The target is a ribbon-helix-helix protein CopG domain-containing protein from unclassified Caudoviricetes, possibly just one domain of it.

Target sequence: MTGIRVYTLLTPGQKAELTALAAKLDRSVSYLIGRAIKDHIGGRARYSSAEATKKVFTRTDKETADRVKAVAAANSVHEWEVVNAAVETYLEAQN

Starting nanobody, numbered sequentially along the chain: DVQLQASGGGSVQAGGSLRLSCVASQNISFQDFAGWYRQVPGSQRERVALIYKDKIYYAGSVEGRFTISRDNAKNSIYLQMNNLKPEDSAVYYCRALAYGSYWGQGTQVTVSS

Structure prediction before any mutation:
């Protein structure tokens, strides 16, 4: 169905919060990461790798995966860091 | 309408201790998820201590000094803060997740050197 696997690394705190939110929304963590990429990539998120040890995946379309790649290149960071920043922005928007 | 009531903040000298409390109304539960967050004006809210299904996360800056606990019978969570530092000064918020995100009104912690 969706064709391209995209991963990120999350801190334990990000993972716990995202997992709790996914459960409350009756969605998977993978689904929420996909939403985060589509809705929040390229925002004012900071890129941080500190304590990010929990590897998680989603699948997405080619256009979105290409946007992740393009943003990573533009900011000289890894693709997973772009996704991490999008997830953080998504979690902040859930206020 | 305040459905989470946070208390226990105050002013203390560095090295001191404070204990925060948060009581949820009966229709909101801390059983699955509970958290303490903090915010300094002009900064984004940061995760301090979270409980999800009995697993606990602490921010690295507070690990070993802060302890989150939960009392399901009183529908309450607590944050014991020891060896406080000036950089711990912030407004502290408690949080529950149910059919949405519920936040306490905040309690100010001020640590002076």
């Amino acid at each position: 169905m969706t064709g391209i696997r995209v991963y990120t690394l999350l801190t334990p705190g990000q993972k716990a919060e995202l997992t709790a939110l996914a459960a409350k929304l009756d969605r998977s963590v993978s689904y929420l990461i996909g939403r985060a990429i589509k809705d929040h990539i390229g925002g004012r998120a900071r890129y941080s790798s500190a304590e990010a040890t929990k590897k998680v995946f989603t699948r997405t379309d080619k256009e979105t995966a290409d946007r992740v790649k393009a943003v990573a290149a533009a900011n000289s960071v890894h693709e997973w860091e772009v996704v991490n920043a999008a997830v953080e922005t998504y979690l902040e928007a859930q206020n | 309408d305040v459905q989470l009531q946070a208390s226990g903040g105050g002013s203390v000298q560095a090295g001191g201790s404070l204990r925060l409390s948060c009581v949820a109304s009966q229709n909101i539960s801390f059983q699955d998820f509970a958290g303490w967050y903090r915010q300094v004006p002009g900064s984004q809210r940061e995760r301090v201590a979270l409980i999800y299904k009995d697993k606990i996360y602490y921010a690295g800056s507070v690990e070993g000094r802060f302890t989150i606990s939960r009392d399901n019978a009183k529908n309450s969570i607590y944050l014991q803060m020891n060896n406080l530092k000036p950089e711990d000064s912030a407004v502290y918020y408690c949080r529950a997740l149910a059919y949405g995100s519920y936040w306490g009104q905040g309690t100010q912690v001020t640590v002076s050197s």

All structures and binding effects here are computed, and none has been measured.

The first candidate is L50F+Y52H, in the binder's CDR2, where L50 rests on target G13 and Y52 on target T19 and A20. It is a much poorer predicted binder, with no reliable docking arrangement. A rigid phenyl ring may fit badly against the helix at G13, though the histidine could equally be responsible. The starting design remains the running best.

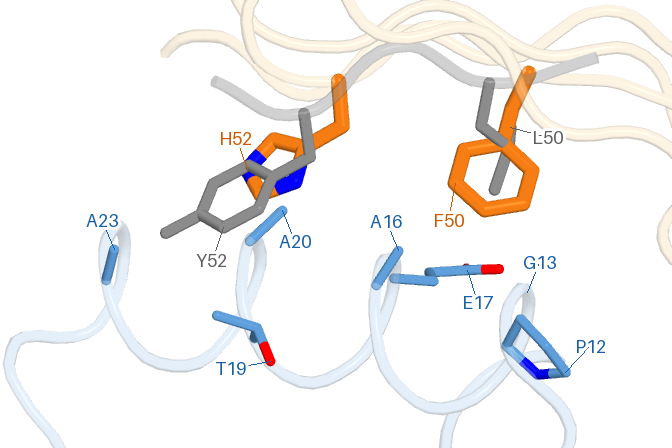
L50F+Y52H near target G13, T19 and A20, with old side chains in gray, new ones in orange and target residues in blue. Throughout, dashed lines are the polar contacts of just the one model drawn; the text counts only contacts that most of the models share.

Next comes L97I+S101A in CDR3. L97 packs against target A20, while S101 only grazes target Q94 and N95. The modelled interface improves greatly, and this becomes the running best. I97 reaches A20, L21 and K24, and A101 settles against Q94. Elsewhere, binder D32 gains packing against K24, and binder R95 and W103 form hydrogen bonds to the target backbone at L91 and E92, respectively. The branched isoleucine plausibly fits the helix's nonpolar surface better, but the two replacements share the credit.

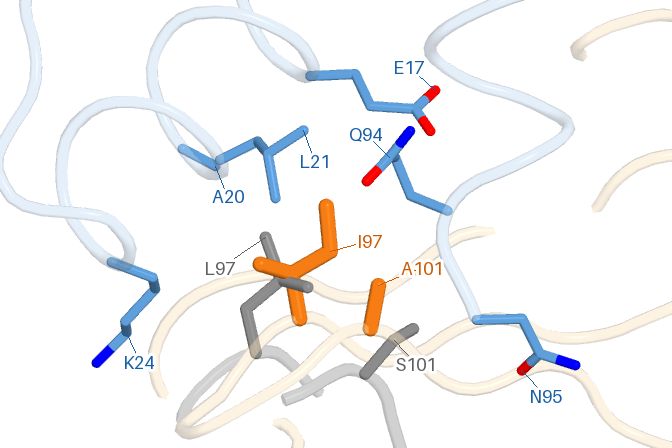
L97I+S101A with target A20, L21, K24, Q94 and N95.

Y52D+A98I replaces the tyrosine now covering target A16, T19 and A20, along with a CDR3 alanine that brushes target K24. The pair is predicted to be very harmful, and no convincing complex forms. A charged aspartate is an unlikely partner for that mostly nonpolar patch, and isoleucine may crowd the loop.

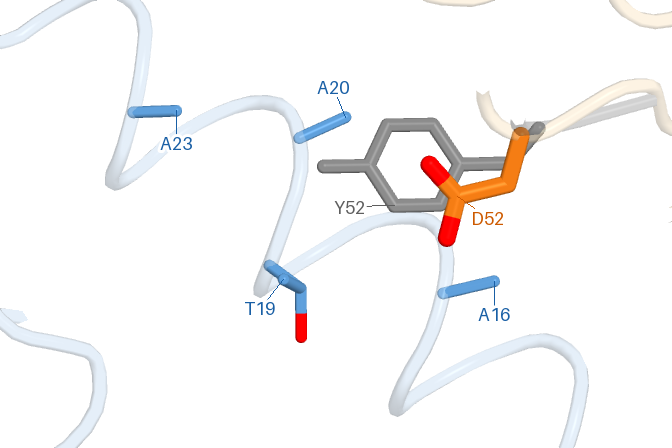
Y52D beside target A16, T19 and A20.

Y57L+A59N returns to CDR2, where Y57 lies on target P12 and A16, and A59 skims target E51. This candidate is a better predicted binder, and both replacements are carried forward. L57 keeps only the P12 contact, and N59 has no persistent partner. The contacts do not explain the gain, although a leucine may be all that the proline ring needs.

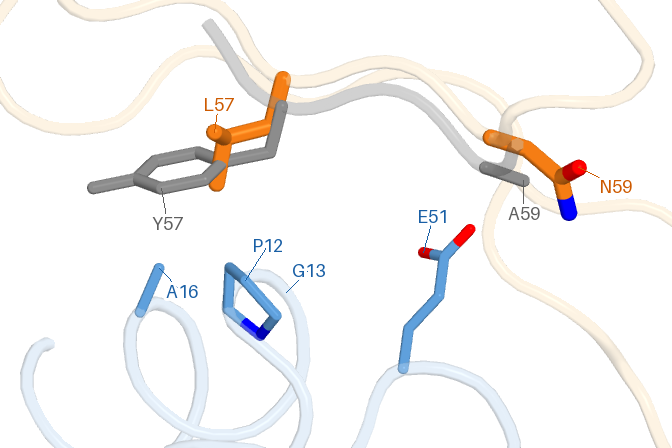
Y57L+A59N with target P12, A16 and E51.

F33S+R95F+I97W alters three central binder residues. F33, in CDR1, packs on target E17 and A20, and I97 on target A20, L21 and K24. R95, in CDR3, makes a salt bridge with E17 and hydrogen bonds to the target backbone at L91 and Q94. The modelled interface deteriorates drastically, leaving no dependable pose. Phenylalanine cannot supply arginine's charge or hydrogen bonds, serine gives up the ring, and tryptophan adds bulk, so any of them could be the cause.

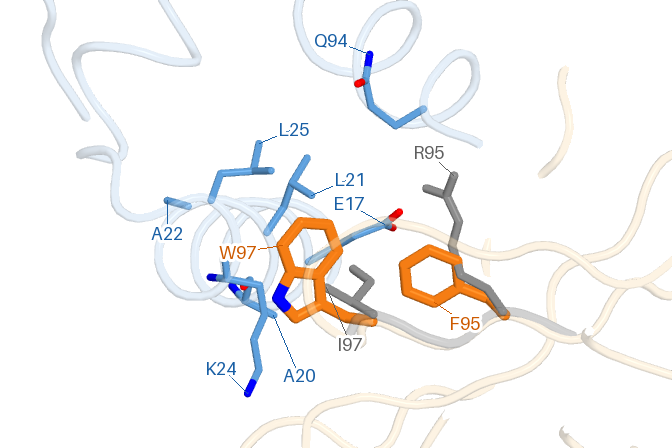
R95F+I97W laid onto the earlier design's pose, near target E17, A20, L21, K24 and Q94.

In L50I+L57A, the two outgoing leucines contact target G13 and P12, respectively. The result is a poorer predicted binder. A57 still meets P12, but I50 only grazes G13 and A16. Binder Q44 and G60 gain hydrogen bonds to target R44 and E51, while binder R45 loses its salt bridge to target E92 and binder W103 its backbone hydrogen bond to target N95. These distant changes suggest that the nanobody shifts, perhaps because alanine offers too little support at P12.

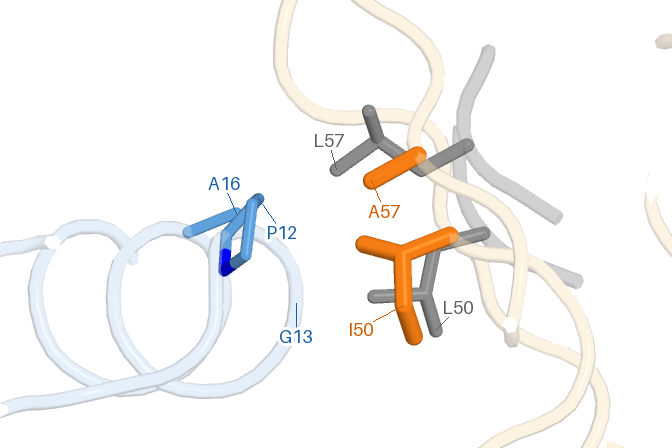
L50I+L57A against target P12, G13 and A16.

F33N+A98W exchanges the ring on target E17 and A20 for an amide and enlarges the alanine at the edge of target K24. Predicted binding falls sharply, and the nanobody has no well-defined placement. Lost nonpolar packing at 33 and crowding at 98 are both reasonable explanations.

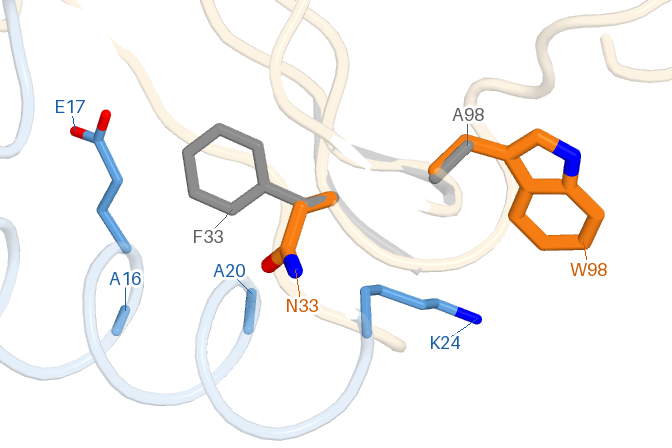
F33N+A98W laid onto the earlier design's pose, with target E17, A20 and K24.

L50I+Y52P+Y99N changes the leucine on target G13, the tyrosine across target A16, T19 and A20, and a CDR3 tyrosine in glancing contact with target K24. Together they are predicted to be helpful, giving a new running best. I50 packs on G13, P52 touches just A16, and N99 has no lasting contact. The gain comes with a smaller footprint, so proline may help by stiffening CDR2, though its effect is not isolated. I50 is evidently acceptable in this setting, with leucine kept at 57.

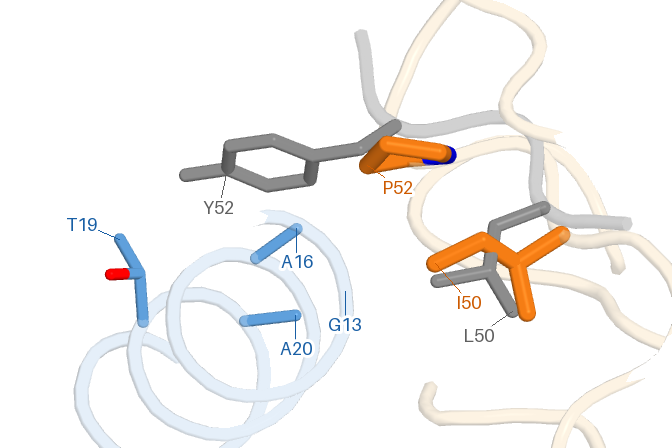
L50I+Y52P with target G13, A16, T19 and A20.

P52D+N59A+A98I replaces the new proline on target A16, an asparagine with no steady partner, and the alanine near target K24. It is a far poorer predicted binder and cannot be docked with confidence. D52 and I98 have now appeared together twice with this result, which leaves their separate effects unresolved.

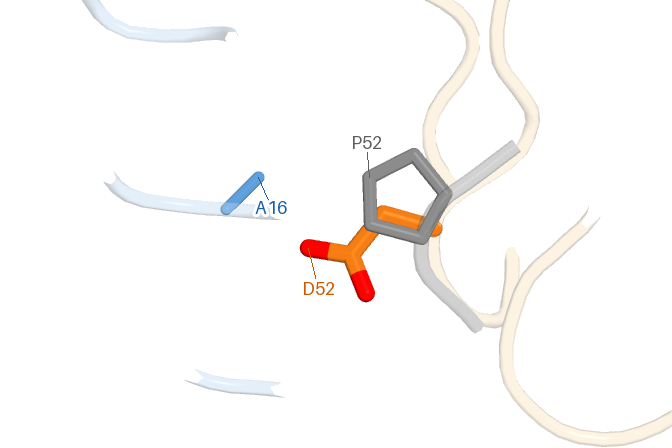
P52D laid onto the earlier design's pose, next to target A16.

With I50L+A98L+N99D, the isoleucine on target G13 reverts to leucine, and two CDR3 positions change: A98, which brushes target K24, and N99, which holds no regular contact. The modelled interface deteriorates severely, with no trustworthy pose. Leucine at 50 supported a complex in earlier designs, so the CDR3 replacements are the likelier cause of its loss.

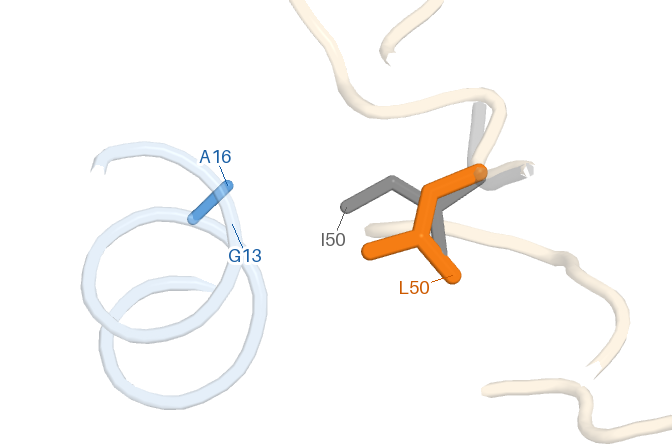
I50L laid onto the earlier design's pose, by target G13 and A16.

R95N+I97Y+A98W reworks three CDR3 residues. R95 bridges target E17 and the target backbone at L91 and Q94, I97 now lies along target E17, A20, L21 and K24, and A98 skims K24. The combination is predicted to be very harmful, and again no credible complex emerges. Asparagine is neutral and probably too short to take over from arginine, while two aromatic side chains may overfill the space beside the helix.

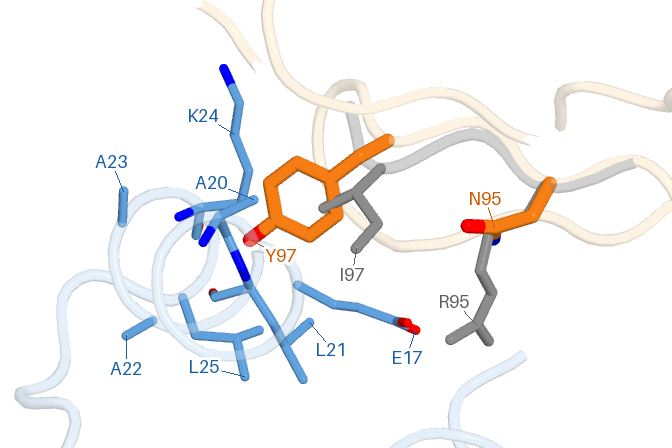
R95N+I97Y laid onto the earlier design's pose, with target E17, A20, L21 and K24.

I50L+L57Y+N99G restores the starting residues at the binder positions facing target G13 and P12, and removes the side chain of N99, which has no steady partner. This is a much poorer predicted binder. L50 still packs on G13, Y57 covers P12 and G13, and G99 grazes target K24. The contacts offer no clear reason, though glycine could loosen CDR3 and the original CDR2 residues may suit a loop containing P52 less well.

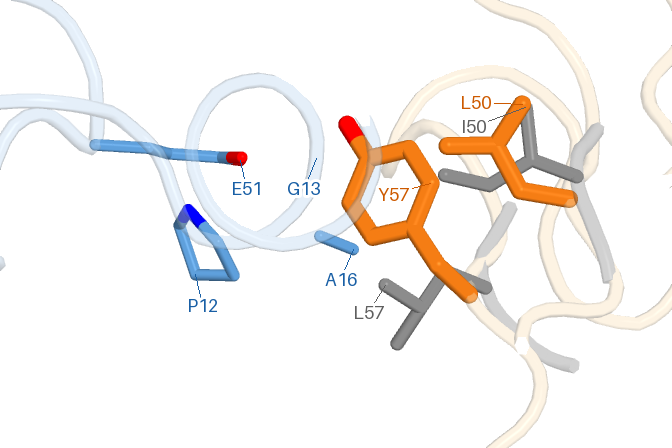
I50L+L57Y with target P12, G13 and A16.

L57Y+A98I enlarges both the leucine on target P12 and the alanine bordering target K24. The modelled interface deteriorates, but a complex still forms. Y57 spans P12 and A16, while I98 makes no more than alanine's marginal contact with K24. Isoleucine at 98 therefore does not prevent docking by itself, but its extra bulk seems to buy nothing.

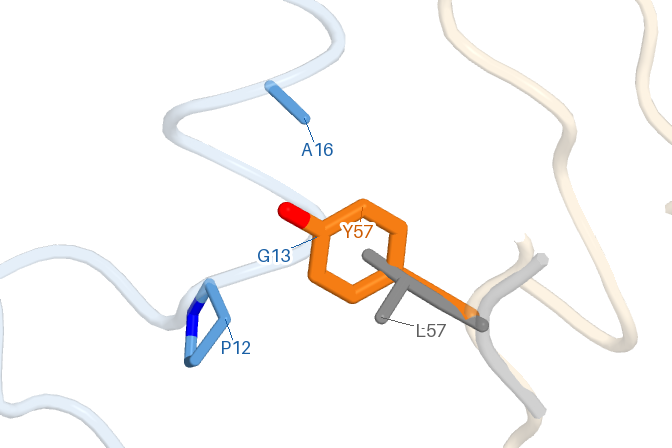
L57Y beside target P12, G13 and A16.

P52D+L57Y+N59A stays within CDR2, replacing the proline on target A16, the leucine on target P12 and the unpartnered asparagine. It is predicted to be harmful. D52 sits against A16, Y57 against P12 and A16, and A59 finds no steady contact. Binder F33 picks up A16, while binder I50 loses its packing on target G13. Aspartate at 52 thus also permits docking, though a carboxylate against an alanine methyl group is probably a poor match.

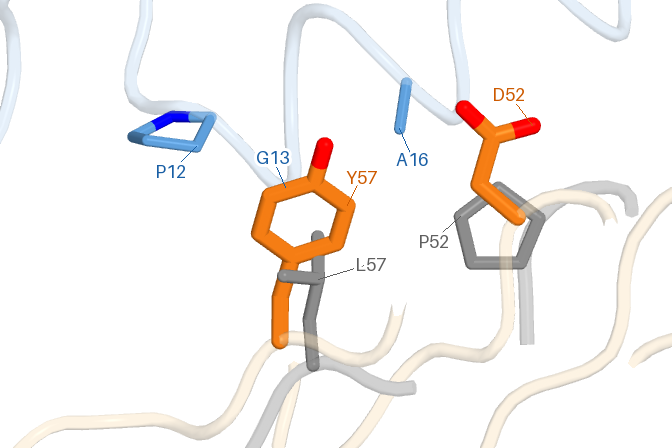
P52D+L57Y with target P12, G13 and A16.

F33I+P52R+L57I changes the ring on target E17 and A20, the proline on target A16 and the leucine on target P12. The candidate is a far poorer predicted binder, without a settled pose. Even a hydrophobic residue may be unable to stand in for the flat ring at 33, but the long, charged arginine facing A16 is just as plausible a cause.

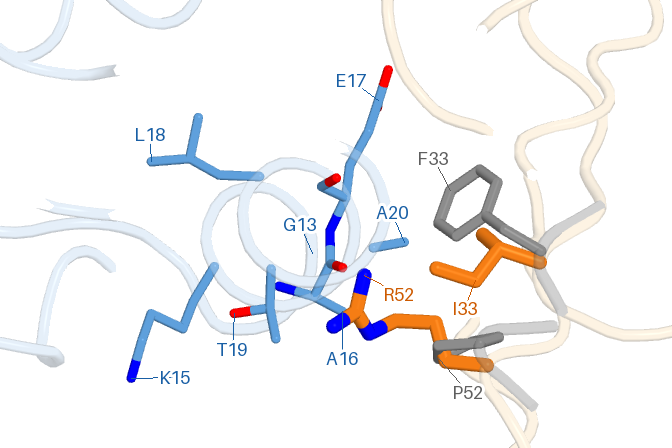
F33I+P52R laid onto the earlier design's pose, near target A16, E17 and A20.

L57V+A98L shortens the side chain on target P12 and lengthens the one skimming target K24. The modelled interface deteriorates greatly. V57 still meets P12, L98 merely brushes target K24 and N95, and binder Y37 loses its packing on target E17. The larger residue at 98 may nudge the binder off that glutamate, though valine could contribute.

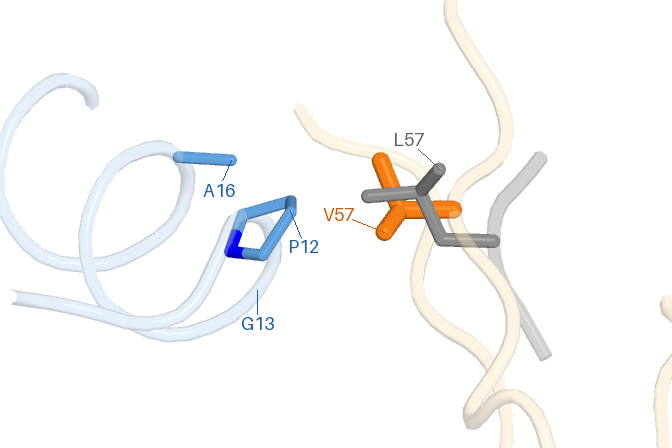
L57V with target P12, G13 and A16.

The best design overall is the one reached with L50I+Y52P+Y99N, which also carries L97I+S101A and Y57L+A59N. It is a far better predicted binder than the start, and its interface is modelled with confidence.

Final sequence: DVQLQASGGGSVQAGGSLRLSCVASQNISFQDFAGWYRQVPGSQRERVAIIPKDKILYNGSVEGRFTISRDNAKNSIYLQMNNLKPEDSAVYYCRAIANGAYWGQGTQVTVSS

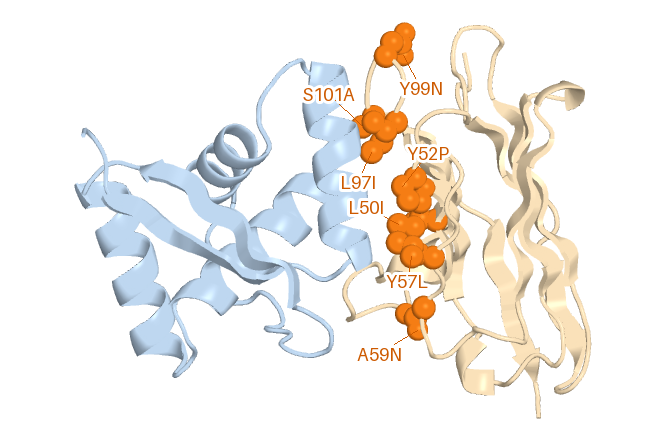
The whole final complex, with the target in pale blue, the binder in pale orange and side chains that differ from the start as orange spheres.

The predictions favor a binder that surrounds target E17 with polar partners: salt bridges from binder R47 and R95, and a hydrogen bond from binder Y37. R47 also pairs with target E88, while R95 and W103 hold the target backbone near its C-terminus. Binder R45 and D32 add salt bridges to target E92 and K24. Of these binder residues only R95 was varied, so the case for the others rests on their contacts.

Along the target helix from P12 to K24, the predictions favor compact nonpolar side chains: binder L57 on P12, I50 on G13, P52 on A16 and I97 across A20, L21 and K24. Binder F33 supplies a ring over E17 and A20, and A101 a small contact with target Q94. Asparagines at 59 and 99 accompany gains without steadily touching the target.

The replacements to avoid, on these predictions, are those that remove F33 or R95, put an aromatic residue at 97, enlarge A98, charge position 52 or move away from leucine at 57. Each came with other replacements, so these are patterns and not isolated effects. Touching more of the target is no sure guide either, since both favorable CDR2 steps trade a tyrosine for a smaller residue with fewer contacts.